# Fitting a minibinder to the strand and helices of a bacterial ABM domain

This site on a bacterial ABM domain-containing protein posed a mixed chemical problem. An exposed β-strand offered backbone hydrogen bonds, the neighbouring helices offered nonpolar surface, and charged side chains lay among them. An 88-residue minibinder had to accommodate all of these at once. All structures and binding effects here were computed, and none was tested experimentally.

Target sequence: MPENLTVIAHLRAKPGQETALRDALTALVEPTLREPGCIAYDLHVAVDEAGSFHFHEVWRGPDEHAANLQRPHLRAFLAQADDLLDGDIHVNLLRRLAPVT

Starting binder: SYVFRSEEARRRVAEEVARIVERRLGRRVFDPGGRYAAALGDEEPPIVLLKVRLPDGSYTLLTVPLADLSEEEREEVRRLFREAEARR

Folding the sequences together gives this model.
């Protein structure tokens, strides 16, 4: 049975690249929401750390999330990510157990 | 984008790419008991995307521009993906 996939991705900007990373990540939102199987793609910044960003994503399934890594808009971001990111992107794959209303 | 001819081919490419990246970065990237995947794109500039699964079930995405690799390493990465590609 296909079930929705929840993804939490964490990205941290290099010192001095906080605004550049924010702008690059924000530019991903509209194109990603148009991808087949993307249900949610919400960008957050940490309350106590500028330059620490999280995506909260919901996909129809793991295949649709995997296809996201092949999209031109994401690949274009990843091509510049080494200049913007402090460290690696960390990704949690989750199954939602309870609704939040 | 690459469609792999088999799961075995996909796994082998990911293993070899992880070893190349590990040597280049000088840090542990590949866990022999772990799971990982690699992707190579056509975009400009080209990058290697390596997904490395962590013990807690999460993963990291490591992006390495091909320009950061040596000429020999770039050729090897491209060869690995070409040899594993499904034919159409």
């Amino acid at each position: 049975m296909p079930e929705n996939l929840t993804v939490i991705a964490h990205l941290r900007a290099k010192p001095g690249q906080e605004t550049a990373l924010r702008d690059a990540l924000t530019a991903l939102v509209e194109p990603t929401l148009r991808e087949p199987g993307c249900i949610a793609y919400d960008l957050h910044v940490a309350v106590d750390e500028a330059g620490s960003f999280h995506f909260h994503e919901v996909w129809r399934g793991p295949d649709e999330h995997a296809a996201n890594l092949q999209r031109p808009h994401l690949r274009a971001f990843l091509a510049q990510a080494d200049d913007l990111l402090d460290g690696d992107i960390h990704v949690n794959l989750l199954r939602r157990l309870a609704p939040v209303t | 984008s690459y469609v792999f001819r088999s799961e075995e081919a996909r796994r082998r490419v990911a293993e070899e790419v992880a070893r190349i990246v590990e040597r280049r970065l000088g840090r542990r990237v590949f866990d022999p008991g772990g799971r990982y995947a690699a992707a190579l794109g056509d975009e400009e500039p080209p990058i290697v995307l390596l997904k490395v699964r962590l013990p807690d079930g999460s993963y990291t995405l490591l992006t390495v521009p091909l320009a950061d690799l040596s000429e020999e390493e770039r050729e090897e990465v491209r060869r690995l993906f070409r040899e594993a590609e499904a034919r159409r």

In the starting model, the binder's third strand paired with the target's strand at Ile89 and Val91, while other binder residues rested against target Arg75, Leu78 and Ala79. Each variant was compared with its parent, the best design up to that point.

## D31E and P45F

Binder Asp31 had no steady target contact, while Pro45, in a loop, rested on target Ala79. Mutating both brought a predicted loss. No reliable pose emerged, so neither mutation could be singled out.

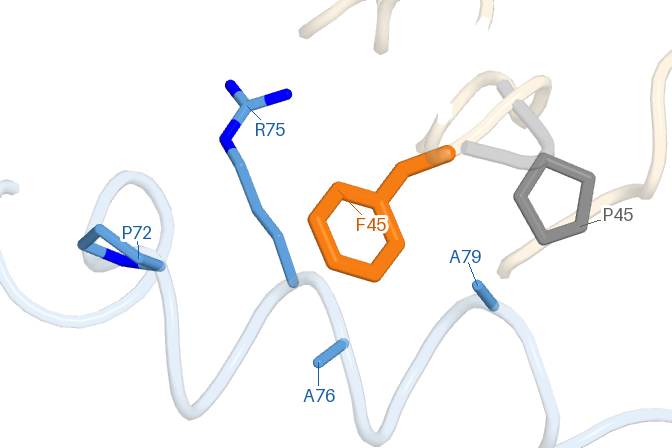
P45F overlaid on the parent's pose near target Arg75 and Ala79, with the old side chain gray, the new one orange and target residues blue. These views use one predicted model apiece and draw its polar contacts as dashes; a bond that most other predictions lack is treated as absent in the text.

## T63L and D68H

Thr63, on the binder's pairing strand, touched target Leu78, and loop residue Asp68 sat near the like-charged target Asp82. Computed binding went down. The variant could not be placed with confidence, and any relief of charge repulsion was evidently insufficient.

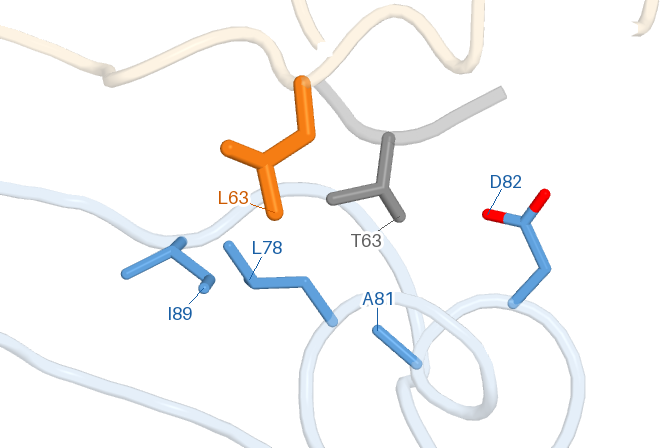
T63L beside target Leu78, Ala81, Asp82 and Ile89.

## R24N and L62H

Arg24, in the binder's first helix, made no lasting contact, whereas strand residue Leu62 lay against target Asp88. The modelled interaction got stronger, and this variant became the parent. His62 kept that contact and added a hydrogen bond, while Asn24 stayed off the target. A polar ring plausibly suited a carboxylate better than leucine did, although the mutations were not tested separately.

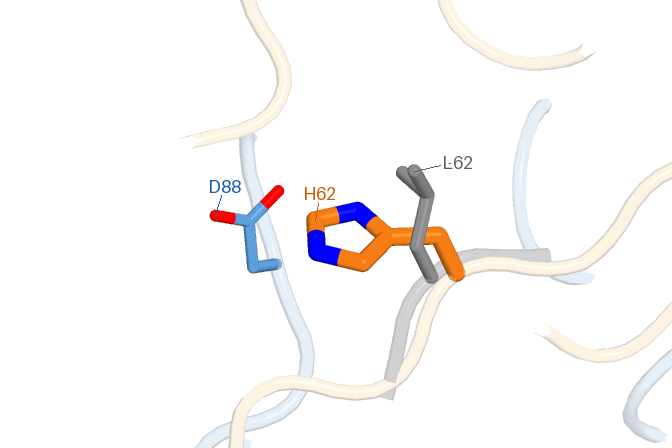
L62H next to target Asp88.

## Y59V

Binder Tyr59 paired its backbone with target Val91 and laid its side chain over Val91 and Leu93. The valine variant was predicted to bind far worse and had no dependable pose. Valine favors strands, but was probably too short to cover this nonpolar patch.

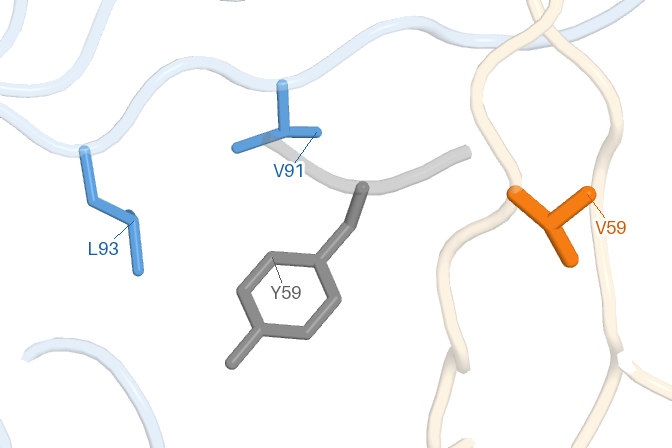
Y59V overlaid on the parent's pose, with target Val91 and Leu93.

## R27K

From a binder loop, Arg27 formed salt bridges with target Asp82 and Asp88, touched Gly87 and hydrogen-bonded to its backbone. Lysine produced a large predicted loss, leaving the pose uncertain. Charge alone seemed insufficient: arginine's broad guanidinium group can engage several acceptors in a way that lysine's amine cannot easily copy.

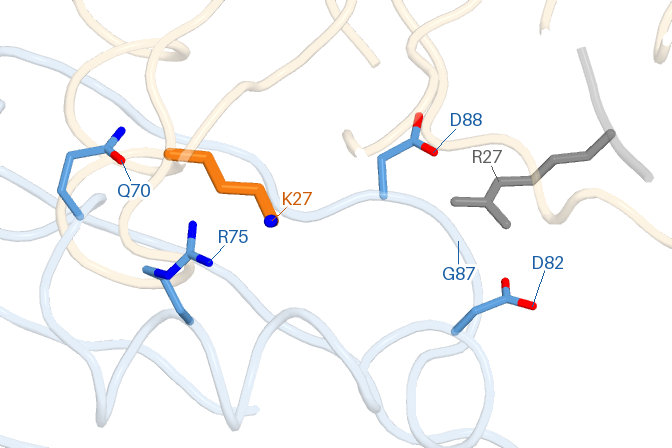
R27K overlaid on the parent's pose, near target Asp82, Gly87 and Asp88.

## D31E and P45F with His62 present

In this parent, binder Asp31 remained off the target, and the backbone of Pro45 hydrogen-bonded to target Arg75. The variant was expected to be a weaker binder. Phe45 lay against target Arg75 and Ala76, but the hydrogen bond disappeared, as did the packing of binder Leu61 on target Ile89. The ring may have shifted the fit, though Glu31, which made no contact, could not be excluded.

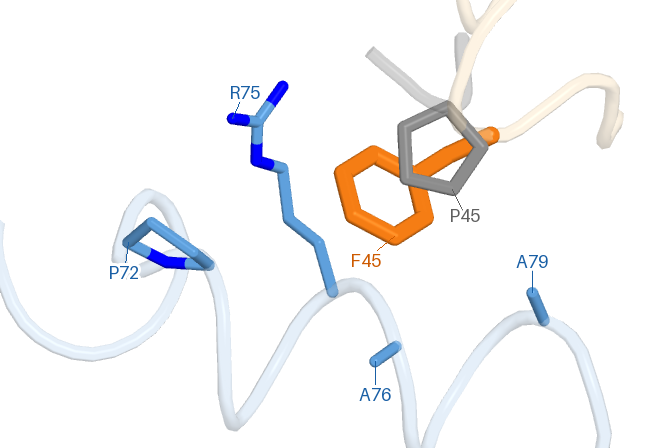
P45F among target Pro72, Arg75, Ala76 and Ala79.

## Y59F

This mutation removed just the hydroxyl from binder Tyr59, which covered target Val91 and Leu93. Computed binding fell. Phe59 retained those contacts and the backbone pairing, and also reached target His65, while binder Pro45 lost its hydrogen bond to target Arg75. The contacts did not clearly explain the hydroxyl's value.

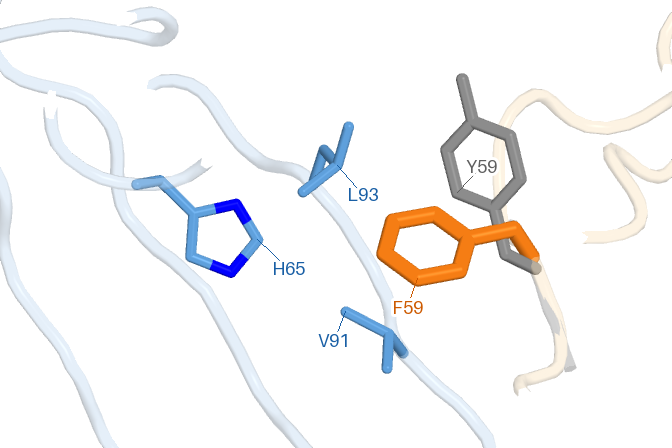
Y59F with target His65, Val91 and Leu93.

## R10E

Arg10 sat in the binder's first helix without a steady target contact. Reversing its charge gave a predicted gain, and Glu10 was carried forward. It made no contact either, so the interface offered no explanation; overall charge or helix stability might have mattered.

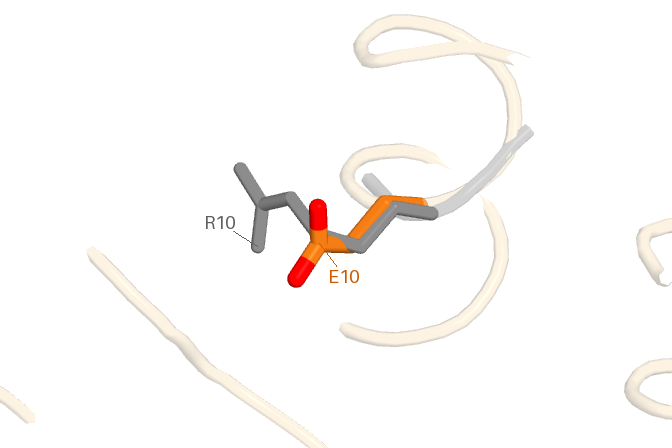
R10E, with no target residue close enough to draw.

## G34A

Gly34 lay in a binder loop, clear of the target. With alanine there, the modelled interaction got weaker. Ala34 remained out of contact, and binder Thr60 picked up packing on target His90, which hardly explained a loss. The loop may have needed glycine's backbone freedom.

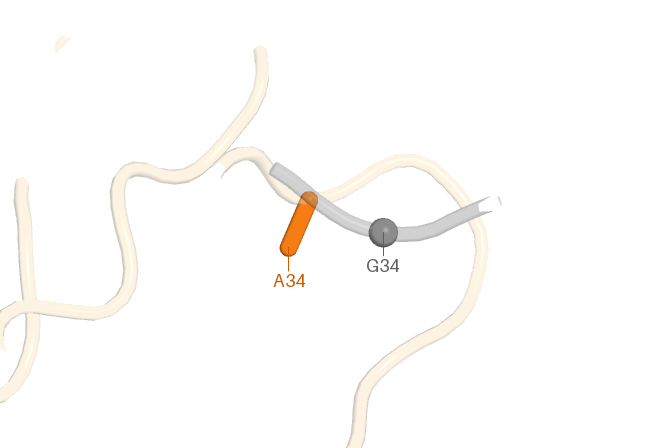
G34A, with no target residue within drawing range.

## R27M and L61Q

Binder Arg27 bridged target Asp82 and Asp88, while Leu61 both paired with and leaned on target Ile89. Computed binding dropped sharply, and no trustworthy pose was found. Methionine removed a charge and glutamine put a polar group at a nonpolar contact, so either could have been responsible.

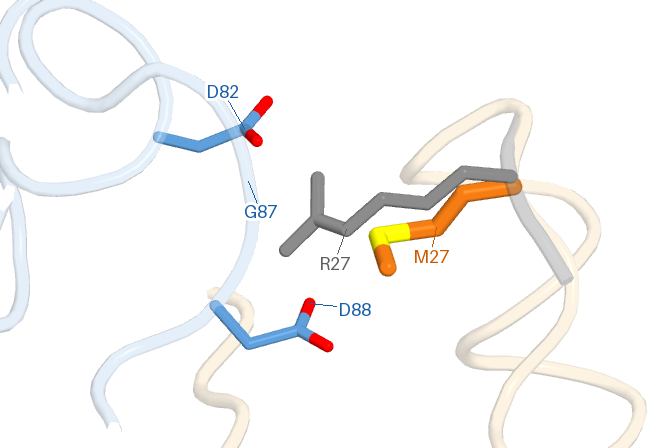
R27M overlaid on the parent's pose beside target Asp82, Gly87 and Asp88.

## L61V

Here binder Leu61, the partner of target Ile89, was shortened but kept nonpolar. The variant was expected to be a much weaker binder. Val61 preserved the backbone pairing but no longer packed on Ile89, and binder Arg27 lost its hydrogen bond to target Gly87. Leucine's extra reach probably helped seat the strand.

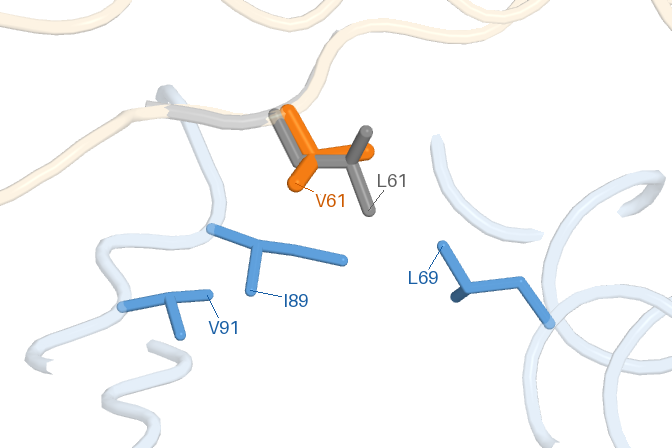
L61V near target Leu69, Ile89 and Val91.

## P45W and L54N

Binder Pro45 rested on target Ala79, and Leu54, on the second strand, only grazed target His90. The double mutant was predicted to bind better and became the parent. Trp45 lay against target Arg75 and Leu78 and hydrogen-bonded to the Arg75 backbone, while Asn54 stayed marginal. The indole, offering both broad surface and an NH donor, was the likelier contributor. The gain came even though binder Arg27 lost its salt bridges.

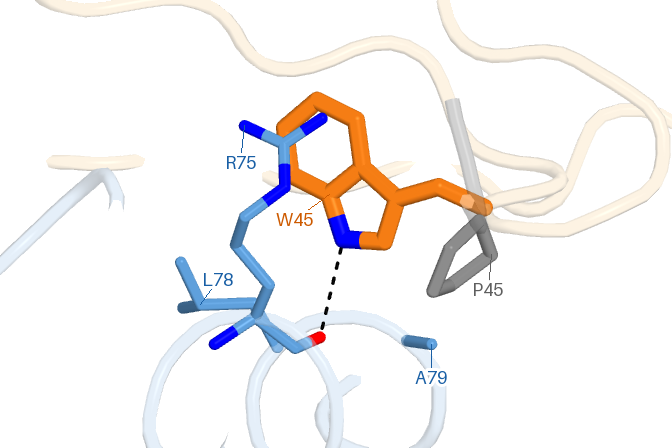
P45W against target Arg75, Leu78 and Ala79.

## D31E and W45F

These mutations changed binder Asp31, still off the target, and Trp45, which engaged target Arg75 and Leu78. A large predicted loss followed. Glu31 made no contact, and Phe45 touched target Arg75, Ala76 and Ala79 but neither packed on Leu78 nor made the hydrogen bond. Losing the indole was the more obvious suspect.

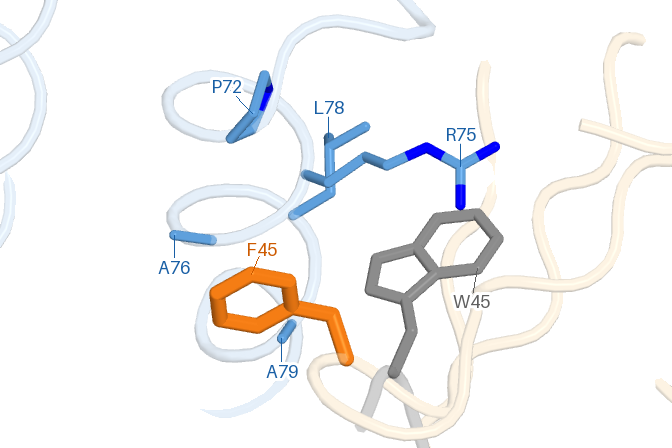
W45F with target Pro72, Arg75, Ala76, Leu78 and Ala79.

## T63S

Serine removed a methyl group from binder Thr63, which sat against target Leu78. The modelled interaction became much weaker. Ser63 still touched Leu78 and even hydrogen-bonded to its backbone, but binder Trp45 lost its bond to target Arg75, and Tyr59 left target His65. Threonine's β-branched shape may have steadied the strand, which would also fit the earlier loss involving leucine.

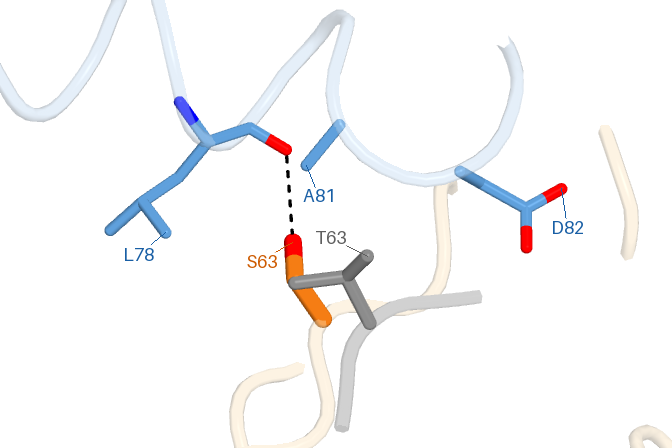
T63S beside target Leu78, Ala81 and Asp82.

## G34A and W45F

Binder Gly34, away from the interface, was mutated together with Trp45, the partner of target Arg75 and Leu78. Computed binding went down steeply. Ala34 made no contact, and Phe45 lay on target Arg75 and Ala76 without a hydrogen bond. A new salt bridge from binder Asp42 to target Arg75 did not compensate. Both mutations may have contributed, since G34A alone had been unfavorable.

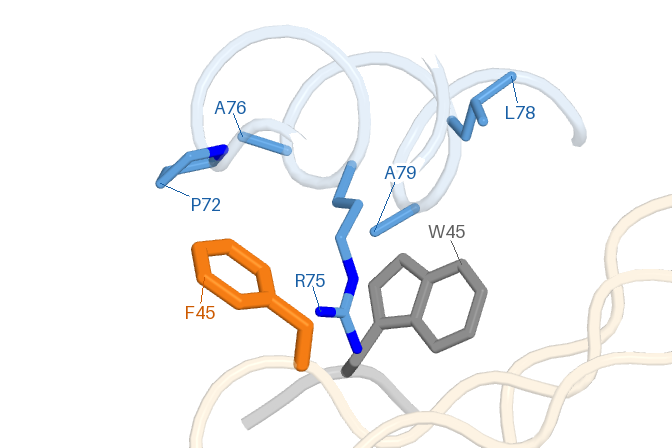
W45F near target Arg75, Ala76, Leu78 and Ala79.

## Y59H and L61N

Binder Tyr59 covered target His65, Val91 and Leu93, and Leu61 packed on Ile89; both also paired with the target's backbone. The variant was predicted to bind far worse, with no credible pose. More polar side chains probably suited this largely nonpolar face poorly, though their separate effects were unresolved.

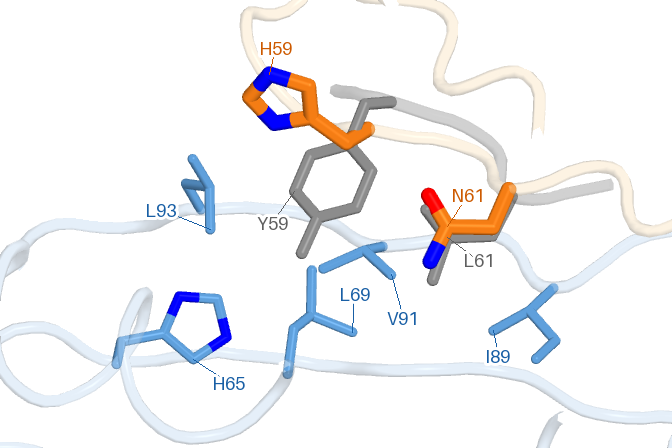
Y59H and L61N overlaid on the parent's pose, with target His65, Leu69, Ile89, Val91 and Leu93.

## W45F

This time binder Trp45, packed on target Arg75 and Leu78 and bonded to the Arg75 backbone, was mutated alone. The result was a large predicted loss. Phe45 touched Arg75, Leu78 and Ala79 but could not donate the hydrogen bond. This isolated position 45 and suggested that the indole's NH, perhaps with its larger surface, mattered more than aromatic character alone.

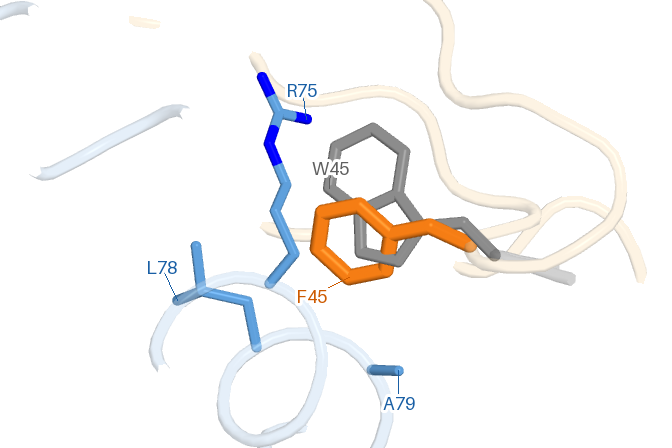
W45F against target Arg75, Leu78 and Ala79.

## D31E and N54L

Binder Asp31 had no steady contact, and Asn54, here returned to leucine, only brushed target His90. Computed binding went up, and both mutations were kept. Neither residue gained a contact, but binder Arg27 recovered its salt bridge with target Asp82, and Thr63 reached target Ala81. The benefit appeared indirect and could not be assigned to either mutation.

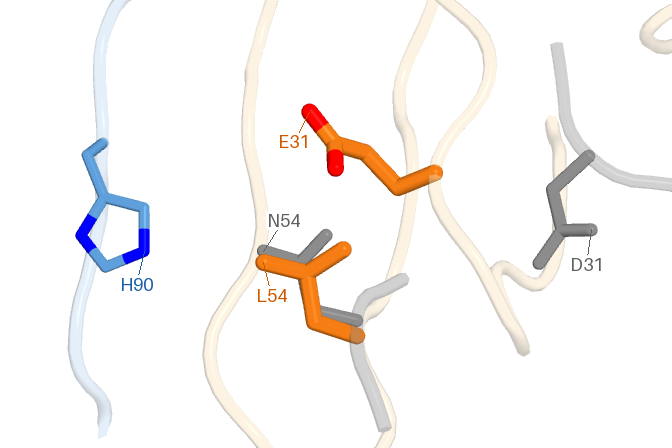
N54L and D31E, with target His90.

## P65H

Binder Pro65, on the pairing strand, rested against target Asp82. The histidine variant was expected to be a far weaker binder. The new side chain scarcely reached target Ala79 and Asp82, and both the Arg27 salt bridge and the Thr63 contact with target Ala81 disappeared. Proline's compact, rigid ring may have held this region in place.

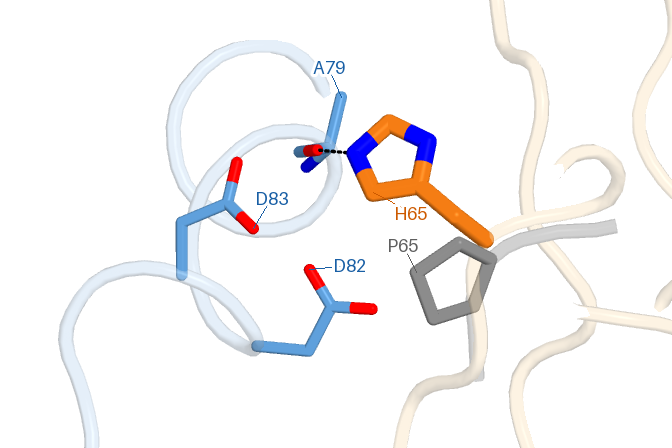
P65H near target Ala79, Asp82 and Asp83.

## The resulting design

The best design overall was the variant made by D31E and N54L, which differed from the start by R10E, R24N, D31E, P45W and L62H. It was predicted to bind far better than the starting binder, with a confidently modelled interface.

Final binder: SYVFRSEEAERRVAEEVARIVERNLGRRVFEPGGRYAAALGDEEWPIVLLKVRLPDGSYTLHTVPLADLSEEEREEVRRLFREAEARR

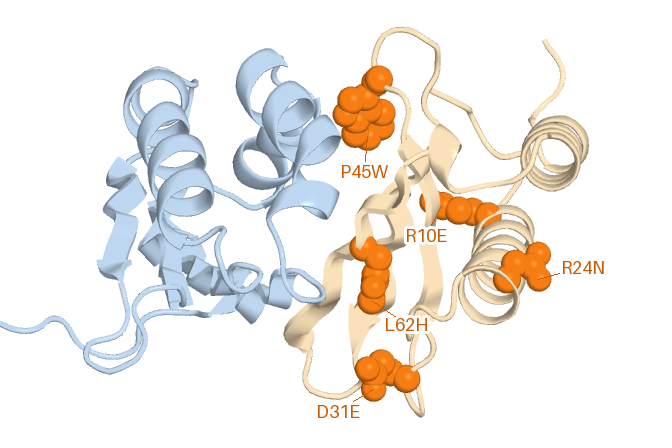
The whole final complex, with the target pale blue, the binder pale orange and side chains that differ from the start as orange spheres.

## What this target wanted from a binder

The predictions favored a binder strand paired with target Ile89 and Val91, carrying tyrosine at position 59 to cover target His65, Val91 and Leu93, and leucine at 61. Binder Ser58 and Thr60 met target His90, although neither was varied. Histidine at 62 appeared to suit target Asp88, but it arrived with another mutation and its hydrogen bond came and went.

On the helical side, the models favored tryptophan at binder position 45, packing on target Arg75 and Leu78 while donating a hydrogen bond to the backbone. Binder Ile47 and Thr63 also covered Leu78, and Arg27 and Pro65 met target Asp82. Away from the interface, Glu10 and Gly34 were preferred for less certain reasons.

The changes to avoid, by these predictions, were smaller or more polar side chains at 59 and 61, histidine at 65, and seemingly conservative swaps that removed a specific feature: lysine for Arg27, phenylalanine for Trp45 or Tyr59, and serine for Thr63.